Engineer: The target is the endoribonuclease YbeY from Gammaproteobacteria: MNQATETPAEIDLDIQRVVDHPGVPGDDELRRWAEAALAGQGAVMVNVRIVDEAEGWALNKQWRQRDSATNVLSFPADAPPVDGVRVLGDVVLCAPVIQREAVEQGKEVSHHWAHLLIHGLLHLLGYDHIDGAKAEVMEAREVELLAVLGISDPY

The starting design is a 72-residue minibinder: MMEKAAYAIEEMLELVKKYGSYFSEKRLKVAKIYKKRFEEMVKTEEEAKKGLKLVKFFIFFLKLDIEEKQKQ

The predicted pose of the binder on its target:
């Protein structure tokens, strides 16, 4: 592993707002949450795409073979660093699904967005919830990061 | 698998050449990184298989970006 000679990690975050939907967080909020989740990871590149339900469905069908939209999809690059920069991949957030879930679950909309963004980013970092032990590790990390951001345990 | 990965990189580069102005600076930077990874770091069939998968995902998102720009 090669260490950069500069100060710790810059997060190169691209935010694509494909949809204009009520309650979608501003870029500054999304960046702050992503920076918290990615702290200590070195120089990384990540794309966050905010989509409507139709695109969310198309992506879920194309890449997961599911006939539904889901709240968050993660597409990890799973690649080693090149010139000290690691491409983490893409997180896709389906705004209508997230908004609907927040209402149904009685959660503050912004808190639910923060949780799902962090959830998606942890998948890019290699966390998973295939089994109960791995799910507990991932959920504990989510709770820890949300707590740093002043957001209560969503579980 | 090396041939499939090389073809995928070639397709990515053709999209960048033809539609580069449609893509964000970050997308263009990722394309450069994936090209460099393939040229310098992929030595085995397993590495080529991983490279193929990530480049195929990236190409899919580049095509979405193209479609989005063409609707505007």
């Amino acid at each position: 592993m090669n260490q950069a000679t500069e100060t710790p990690a810059e997060i190169d975050l691209d935010i694509q707002r494909v949809v204009d939907h009520p309650g979608v967080p501003g870029d500054d909020e999304l960046r702050r949450w992503a920076e918290a989740a990615l702290a200590g990871q070195g120089a990384v590149m990540v794309n966050v795409r905010i989509v409507d339900e139709a695109e969310g469905w198309a992506l879920n069908k194309q890449w997961r073979q599911r006939d539904s939209a889901t709240n968050v999809l993660s597409f990890p690059a799973d690649a080693p660093p090149v010139d000290g920069v690691r491409v983490l991949g893409d997180v896709v957030l389906c705004a209508p699904v997230i908004q609907r879930e927040a209402v149904e679950q009685g959660k503050e909309v912004s808190h639910h967005w923060a949780h799902l963004l962090i959830h998606g980013l942890l998948h890019l970092l290699g966390y998973d919830h295939i089994d109960g032990a791995k799910a507990e590790v991932m959920e504990a990390r989510e709770v820890e990061l949300l707590a740093v951001l002043g957001i209560s345990d969503p579980y | 698998m090396m041939e499939k990965a090389a073809y995928a990189i070639e397709e990515m580069l053709e999209l960048v050449k033809k539609y580069g102005s449609y893509f964000s600076e970050k997308r263009l930077k990722v394309a450069k990184i994936y090209k460099k990874r393939f040229e310098e770091m992929v030595k085995t069939e397993e590495e080529a298989k991983k490279g193929l998968k990530l480049v195929k995902f990236f190409i899919f998102f580049l095509k979405l970006d193209i479609e989005e720009k063409q609707k505007q």

How does it sit?

Analyst: Its second helix lies along the target's Asp12, Met45 and the loop from Pro80 to Val87. Its third helix meets the target's Arg49, Leu59, Trp63 and Phe75. All structures and outcomes here come from computed predictions of the interface, not from measurements.

Engineer: With that as the template, what does tyrosine in place of Lys36 do?

Analyst: The modelled interface deteriorates. Lys36 rests against the target's Val82 and forms a salt bridge with its Asp83. Losing that charge pair may be the cost, but the variant cannot be placed reliably.

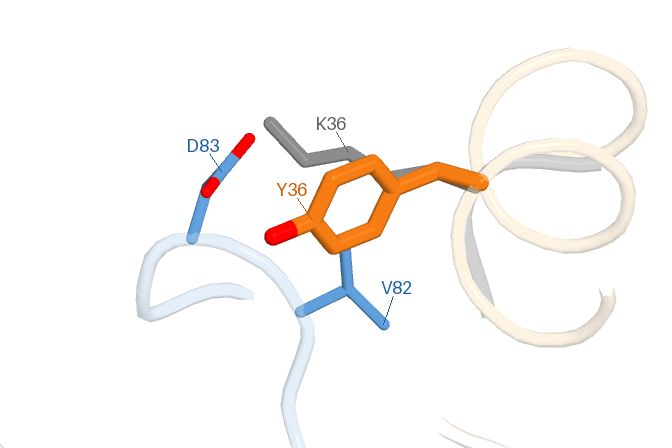
Tyrosine (orange) in place of Lys36 (gray), overlaid on the earlier pose, with target Val82 and Asp83 (blue). Only one of the repeated predictions is pictured each time, with dashes for its possible hydrogen bonds; a bond that most other predictions lack is treated as absent in the text.

Engineer: And tryptophan in place of Lys36?

Analyst: It also comes out behind in the prediction, again with an uncertain pose. Neither aromatic ring offers the target's Asp83 a positive charge, which could explain both results. Lysine stays.

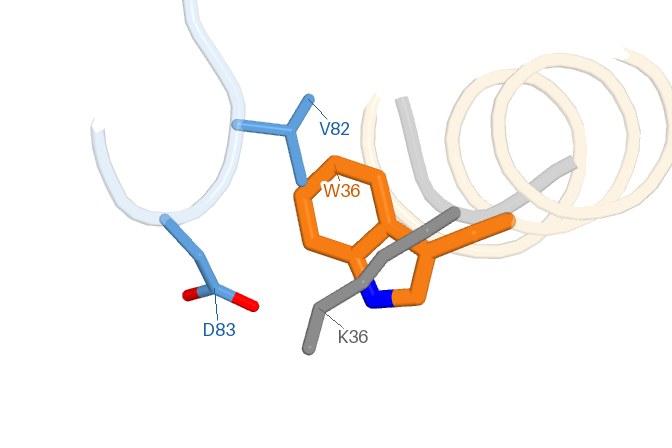
Tryptophan in place of Lys36, with target Val82 and Asp83.

Engineer: What about methionine in place of Phe60, on the third helix?

Analyst: The modelled interface improves greatly, making this the template. Phenylalanine touches the target's Leu59, Gln62 and Trp63; methionine trades Gln62 for Phe75. Its flexible chain probably fits this hydrophobic patch better, although binder Lys29 loses its salt bridge to target Asp12.

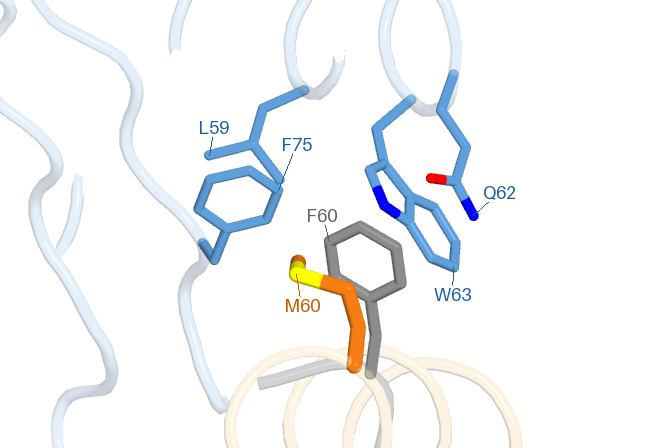
Methionine in place of Phe60, with target Leu59, Gln62, Trp63 and Phe75.

Engineer: Suppose a round combines glutamate in place of Met41, leucine in place of Met60 and arginine in place of Phe61?

Analyst: That is expected to be a far weaker binder, and it has no dependable pose. In the template, Met41 touches target Pro80, while Met60 and Phe61 share target Phe75. Adding charges at such nonpolar contacts may be costly, but no single mutation can be blamed.

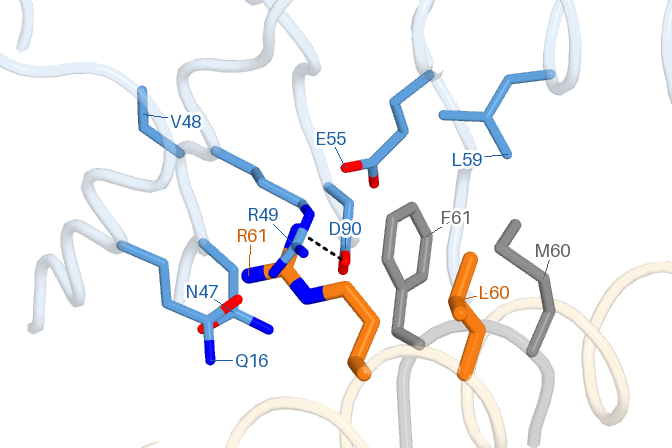
Arginine in place of Phe61 and leucine in place of Met60, with target Arg49, Leu59 and Asp90.

Engineer: Aspartate in place of Leu64?

Analyst: It falls far behind in the prediction. Leu64 leans on the target's Arg49. An acid might seem a natural partner for arginine, but no trustworthy pose emerges, so nonpolar contact may matter more here.

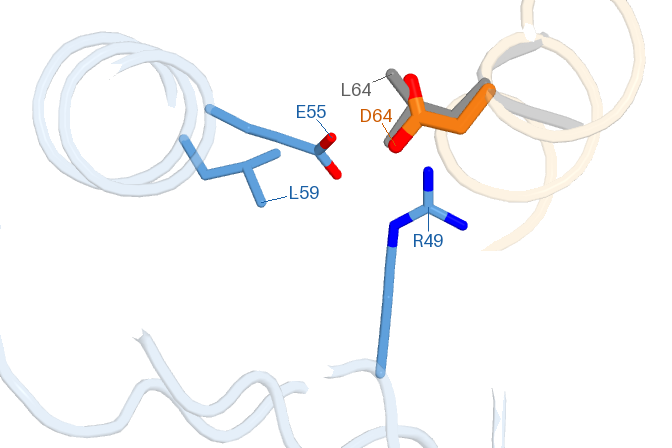
Aspartate in place of Leu64, overlaid on the earlier pose, with target Arg49, Glu55 and Leu59.

Engineer: How does isoleucine in place of Val30 fare, on the second helix?

Analyst: It is predicted to bind more weakly. Both side chains meet the target's Met45 and Val87, so the contacts leave the loss unexplained.

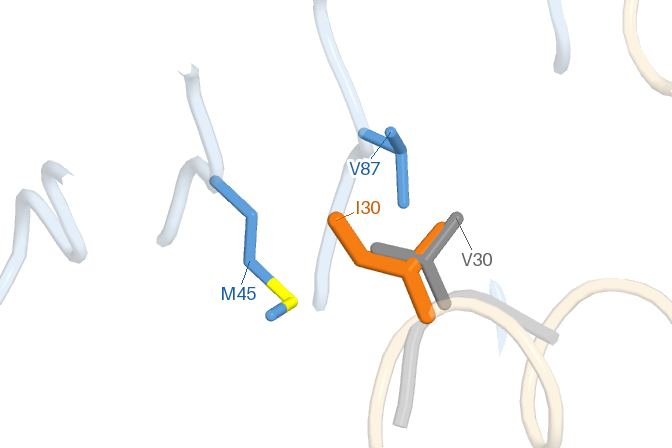
Isoleucine in place of Val30, with target Met45 and Val87.

Engineer: And tryptophan in place of Arg37?

Analyst: This comes out ahead in the prediction and is carried forward. In the template, arginine touches the target's Ala79, whereas tryptophan lies against its Pro80 and Val82. A broad ring plausibly suits this nonpolar stretch of loop.

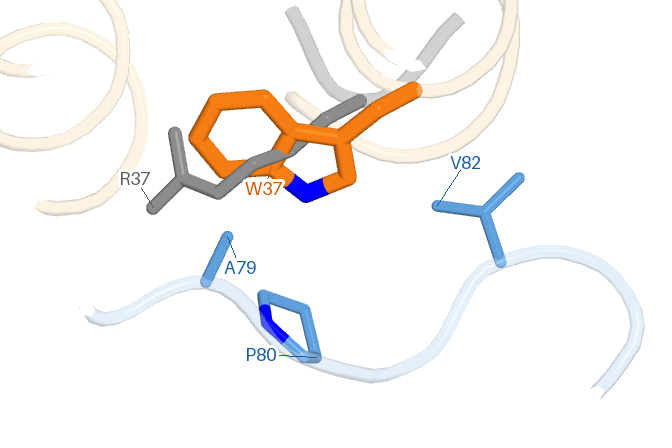
Tryptophan in place of Arg37, with target Ala79, Pro80 and Val82.

Engineer: What of arginine in place of Lys36, leucine in place of Met60 and arginine in place of Phe61?

Analyst: The modelled interface deteriorates sharply, leaving no reliable pose. Both combined rounds so far share the mutations at 60 and 61, which suggests disrupted packing around the target's Phe75 without isolating either one.

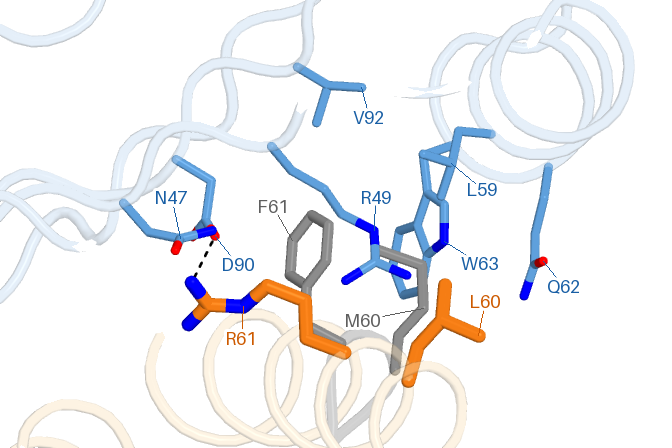
Arginine in place of Phe61 and leucine in place of Met60, with target Arg49, Trp63, Asp90 and Val92.

Engineer: Tryptophan in place of Ile33?

Analyst: It is expected to be a weaker binder. Isoleucine sits among the target's Val82, Val85 and Val87. Tryptophan keeps those, adds target Met45 and Ala79, and hydrogen-bonds to the Val85 backbone. However, binder Lys29, Tyr34 and Trp37 lose contacts, and binder Glu40 nears the like-charged target Asp83. The bulk may unsettle its neighbours.

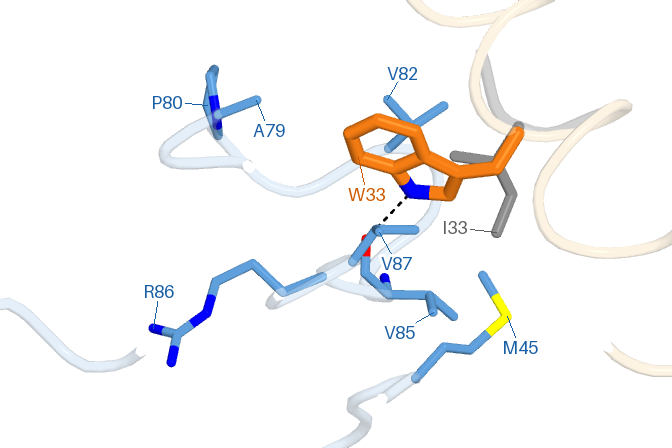
Tryptophan in place of Ile33, with target Met45, Ala79, Val82, Val85 and Val87.

Engineer: What happens with lysine in place of Arg27?

Analyst: The prediction is about level, so arginine stays. Lysine keeps the hydrogen bond to the target's Gln16 but gives up contact with its Asn47 and the salt bridge to its Asp90. That bridge appears dispensable here.

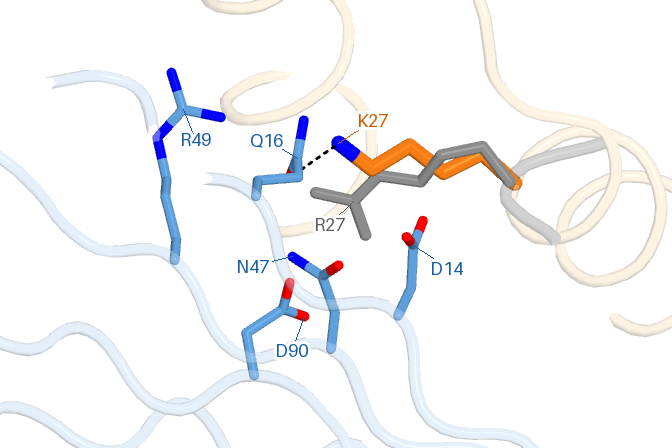
Lysine in place of Arg27, with target Gln16, Asn47 and Asp90.

Engineer: Threonine in place of Leu54, on the third helix?

Analyst: That variant is predicted to bind more tightly and becomes the template. Leucine touches the target's Ala77 and Ala79, threonine only Ala77. A smaller, more polar residue may suit this loop, though the contacts show no clear cause.

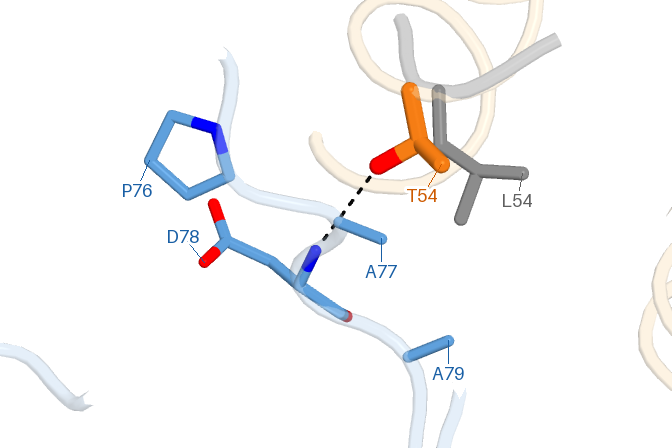
Threonine in place of Leu54, with target Ala77, Asp78 and Ala79.

Engineer: And methionine in place of Lys26?

Analyst: The modelled interface holds about steady, and the template is unchanged. Methionine loses the salt bridge to the target's Asp12 but extends to its Val46 and Asn47. Binder Lys29 pairs with that aspartate instead, perhaps compensating.

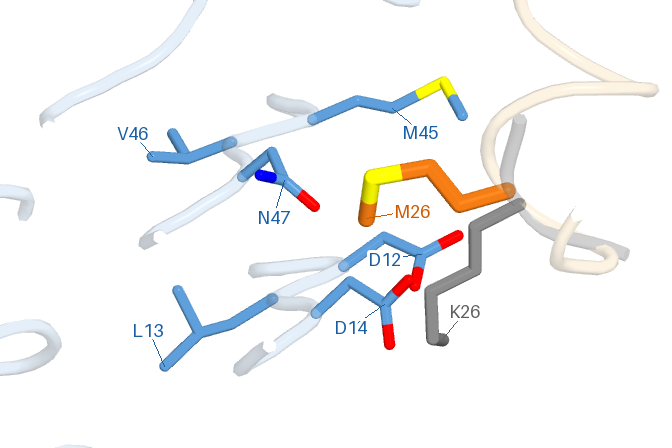
Methionine in place of Lys26, with target Asp12, Val46 and Asn47.

Engineer: How about asparagine in place of Arg27, histidine in place of Lys50 and glutamine in place of Asp65?

Analyst: Much weaker binding is predicted. The salt bridges from Arg27 to target Asp90 and from Asp65 to target Arg49 disappear, as does that from binder Lys26 to target Asp12. Asn27 hydrogen-bonds to target Asn47, and His50 to the backbone of target Asp78, apparently without making up the loss. The mutations' individual shares are unknown.

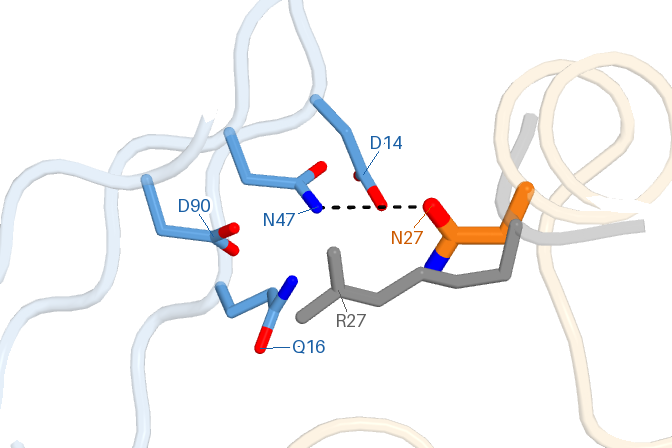
Asparagine in place of Arg27, with target Gln16, Asn47 and Asp90.

Engineer: Isoleucine in place of Leu64?

Analyst: It roughly ties in the prediction, so leucine remains. Isoleucine only grazes the target's Arg49, where leucine rests against it. A new salt bridge from binder Glu68 to that arginine may offset the looser fit.

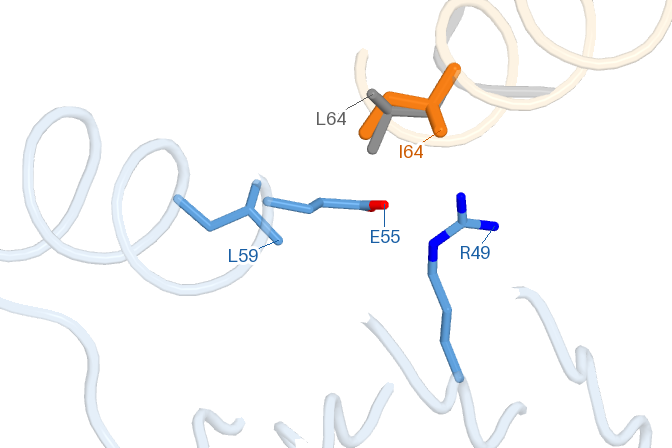
Isoleucine in place of Leu64, with target Arg49, Glu55 and Leu59.

Engineer: What about lysine in place of Thr54, with leucine in place of both Phe57 and Met60?

Analyst: Together they come out far behind in the prediction. Lys54 adds target Asp78, and Leu57 still meets target Trp63 and Phe75, but Leu60 lacks methionine's reach to target Leu59 and Phe75. Binder Tyr34 and Leu64 also lose contacts. Thinner packing may be responsible, though Leu60 never appears alone.

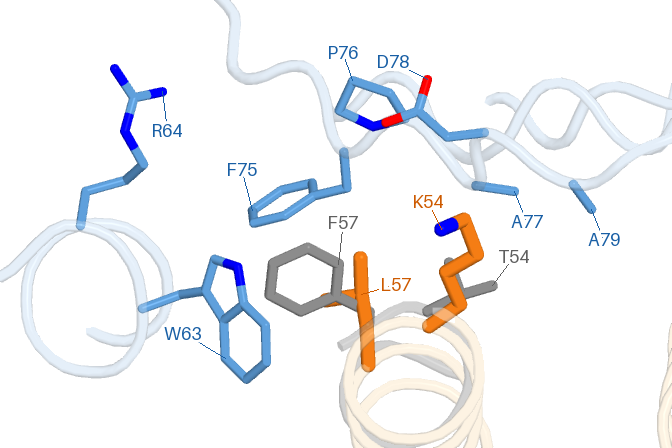
Lysine in place of Thr54 and leucine in place of Phe57, with target Trp63, Phe75, Ala77 and Asp78.

Engineer: Tyrosine in place of Lys29?

Analyst: Predicted binding hardly moves, and the template stands. Either side chain lies against the target's Met45, so the ring seems to add little.

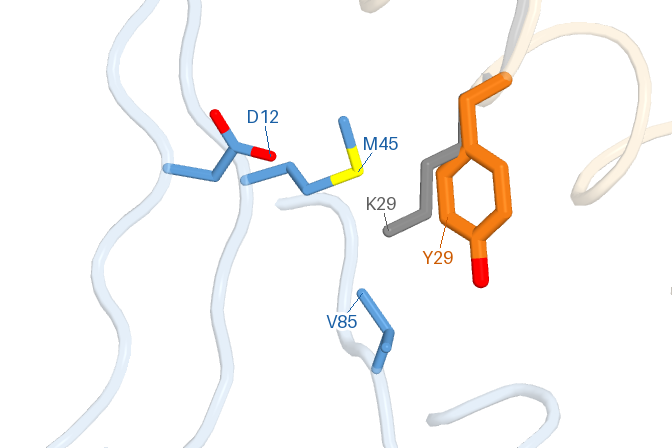
Tyrosine in place of Lys29, with target Asp12, Met45 and Val85.

Engineer: And valine in place of Trp37?

Analyst: The modelled interface deteriorates. Tryptophan spans the target's Ala79, Pro80 and Val82, while valine reaches only Pro80, and binder Lys36 loses packing against target Asp83. Being hydrophobic seems insufficient here without the breadth.

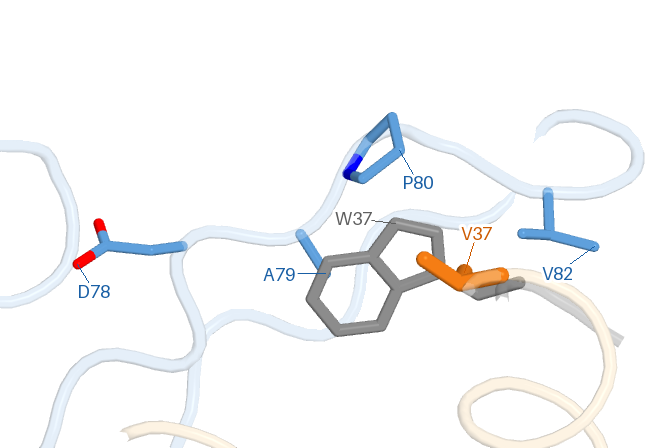
Valine in place of Trp37, with target Ala79, Pro80 and Val82.

Engineer: What comes of histidine in place of Lys26, alanine in place of Gly51 and glutamate in place of Phe57?

Analyst: The result is expected to be a stronger binder, and all three are kept. His26 replaces the salt bridge to target Asp12 with a hydrogen bond and reaches target Met45 and Val46. Glu57 retains contact with the target's Trp63 and Phe75 while adding a salt bridge to its Arg64. Ala51 has no lasting target contact but may steady its helix. The credit cannot be divided.

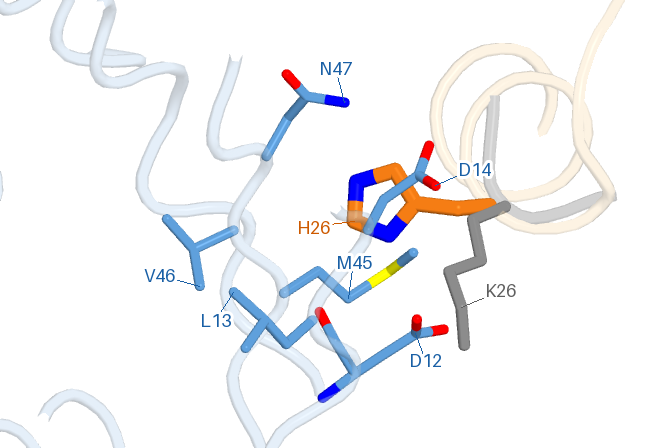
Histidine in place of Lys26, with target Asp12, Asp14, Met45 and Val46.

Engineer: Which design is best overall?

Analyst: That one, far ahead of the start in the prediction, with a confidently modelled interface. It carries His26, Trp37, Ala51, Thr54, Glu57 and Met60: MMEKAAYAIEEMLELVKKYGSYFSEHRLKVAKIYKKWFEEMVKTEEEAKKALKTVKEFIMFLKLDIEEKQKQ

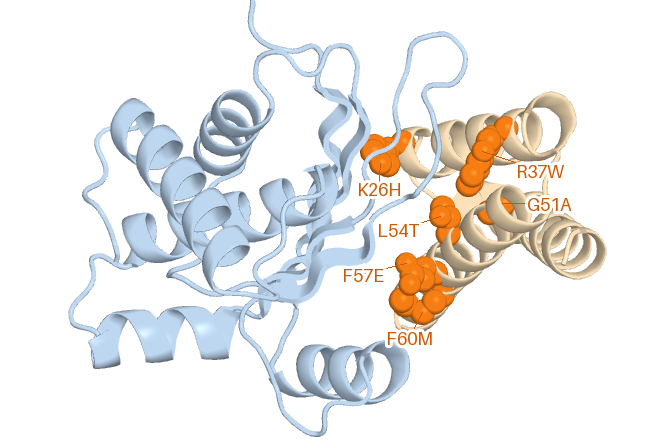
The final complex, with the target pale blue, the binder pale orange and side chains that differ from the start as orange spheres.

Engineer: So what does this target want from a binder?

Analyst: On the binder's second helix, the predictions favor a broad ring at 37 against the target's Pro80 loop, lysine at 36 beside its Asp83, and valine at 30 and isoleucine at 33 against its Val87. Binder positions 26 and 29 appear more tolerant, and 27 accepts arginine or lysine.

On the third helix, they favor methionine at 60 against the target's Leu59, Trp63 and Phe75, and a small polar threonine at 54. Around target Arg49, they favor leucine or isoleucine at 64. Support for binder Phe61, Asp65 and Glu57 comes only from combined mutations.

They argue against aromatics at 36, extra bulk at 30 or 33, a small residue at 37 and aspartate at 64, and against combinations that disturb the packing at 60 and 61 or remove the charges at 27 and 65 together.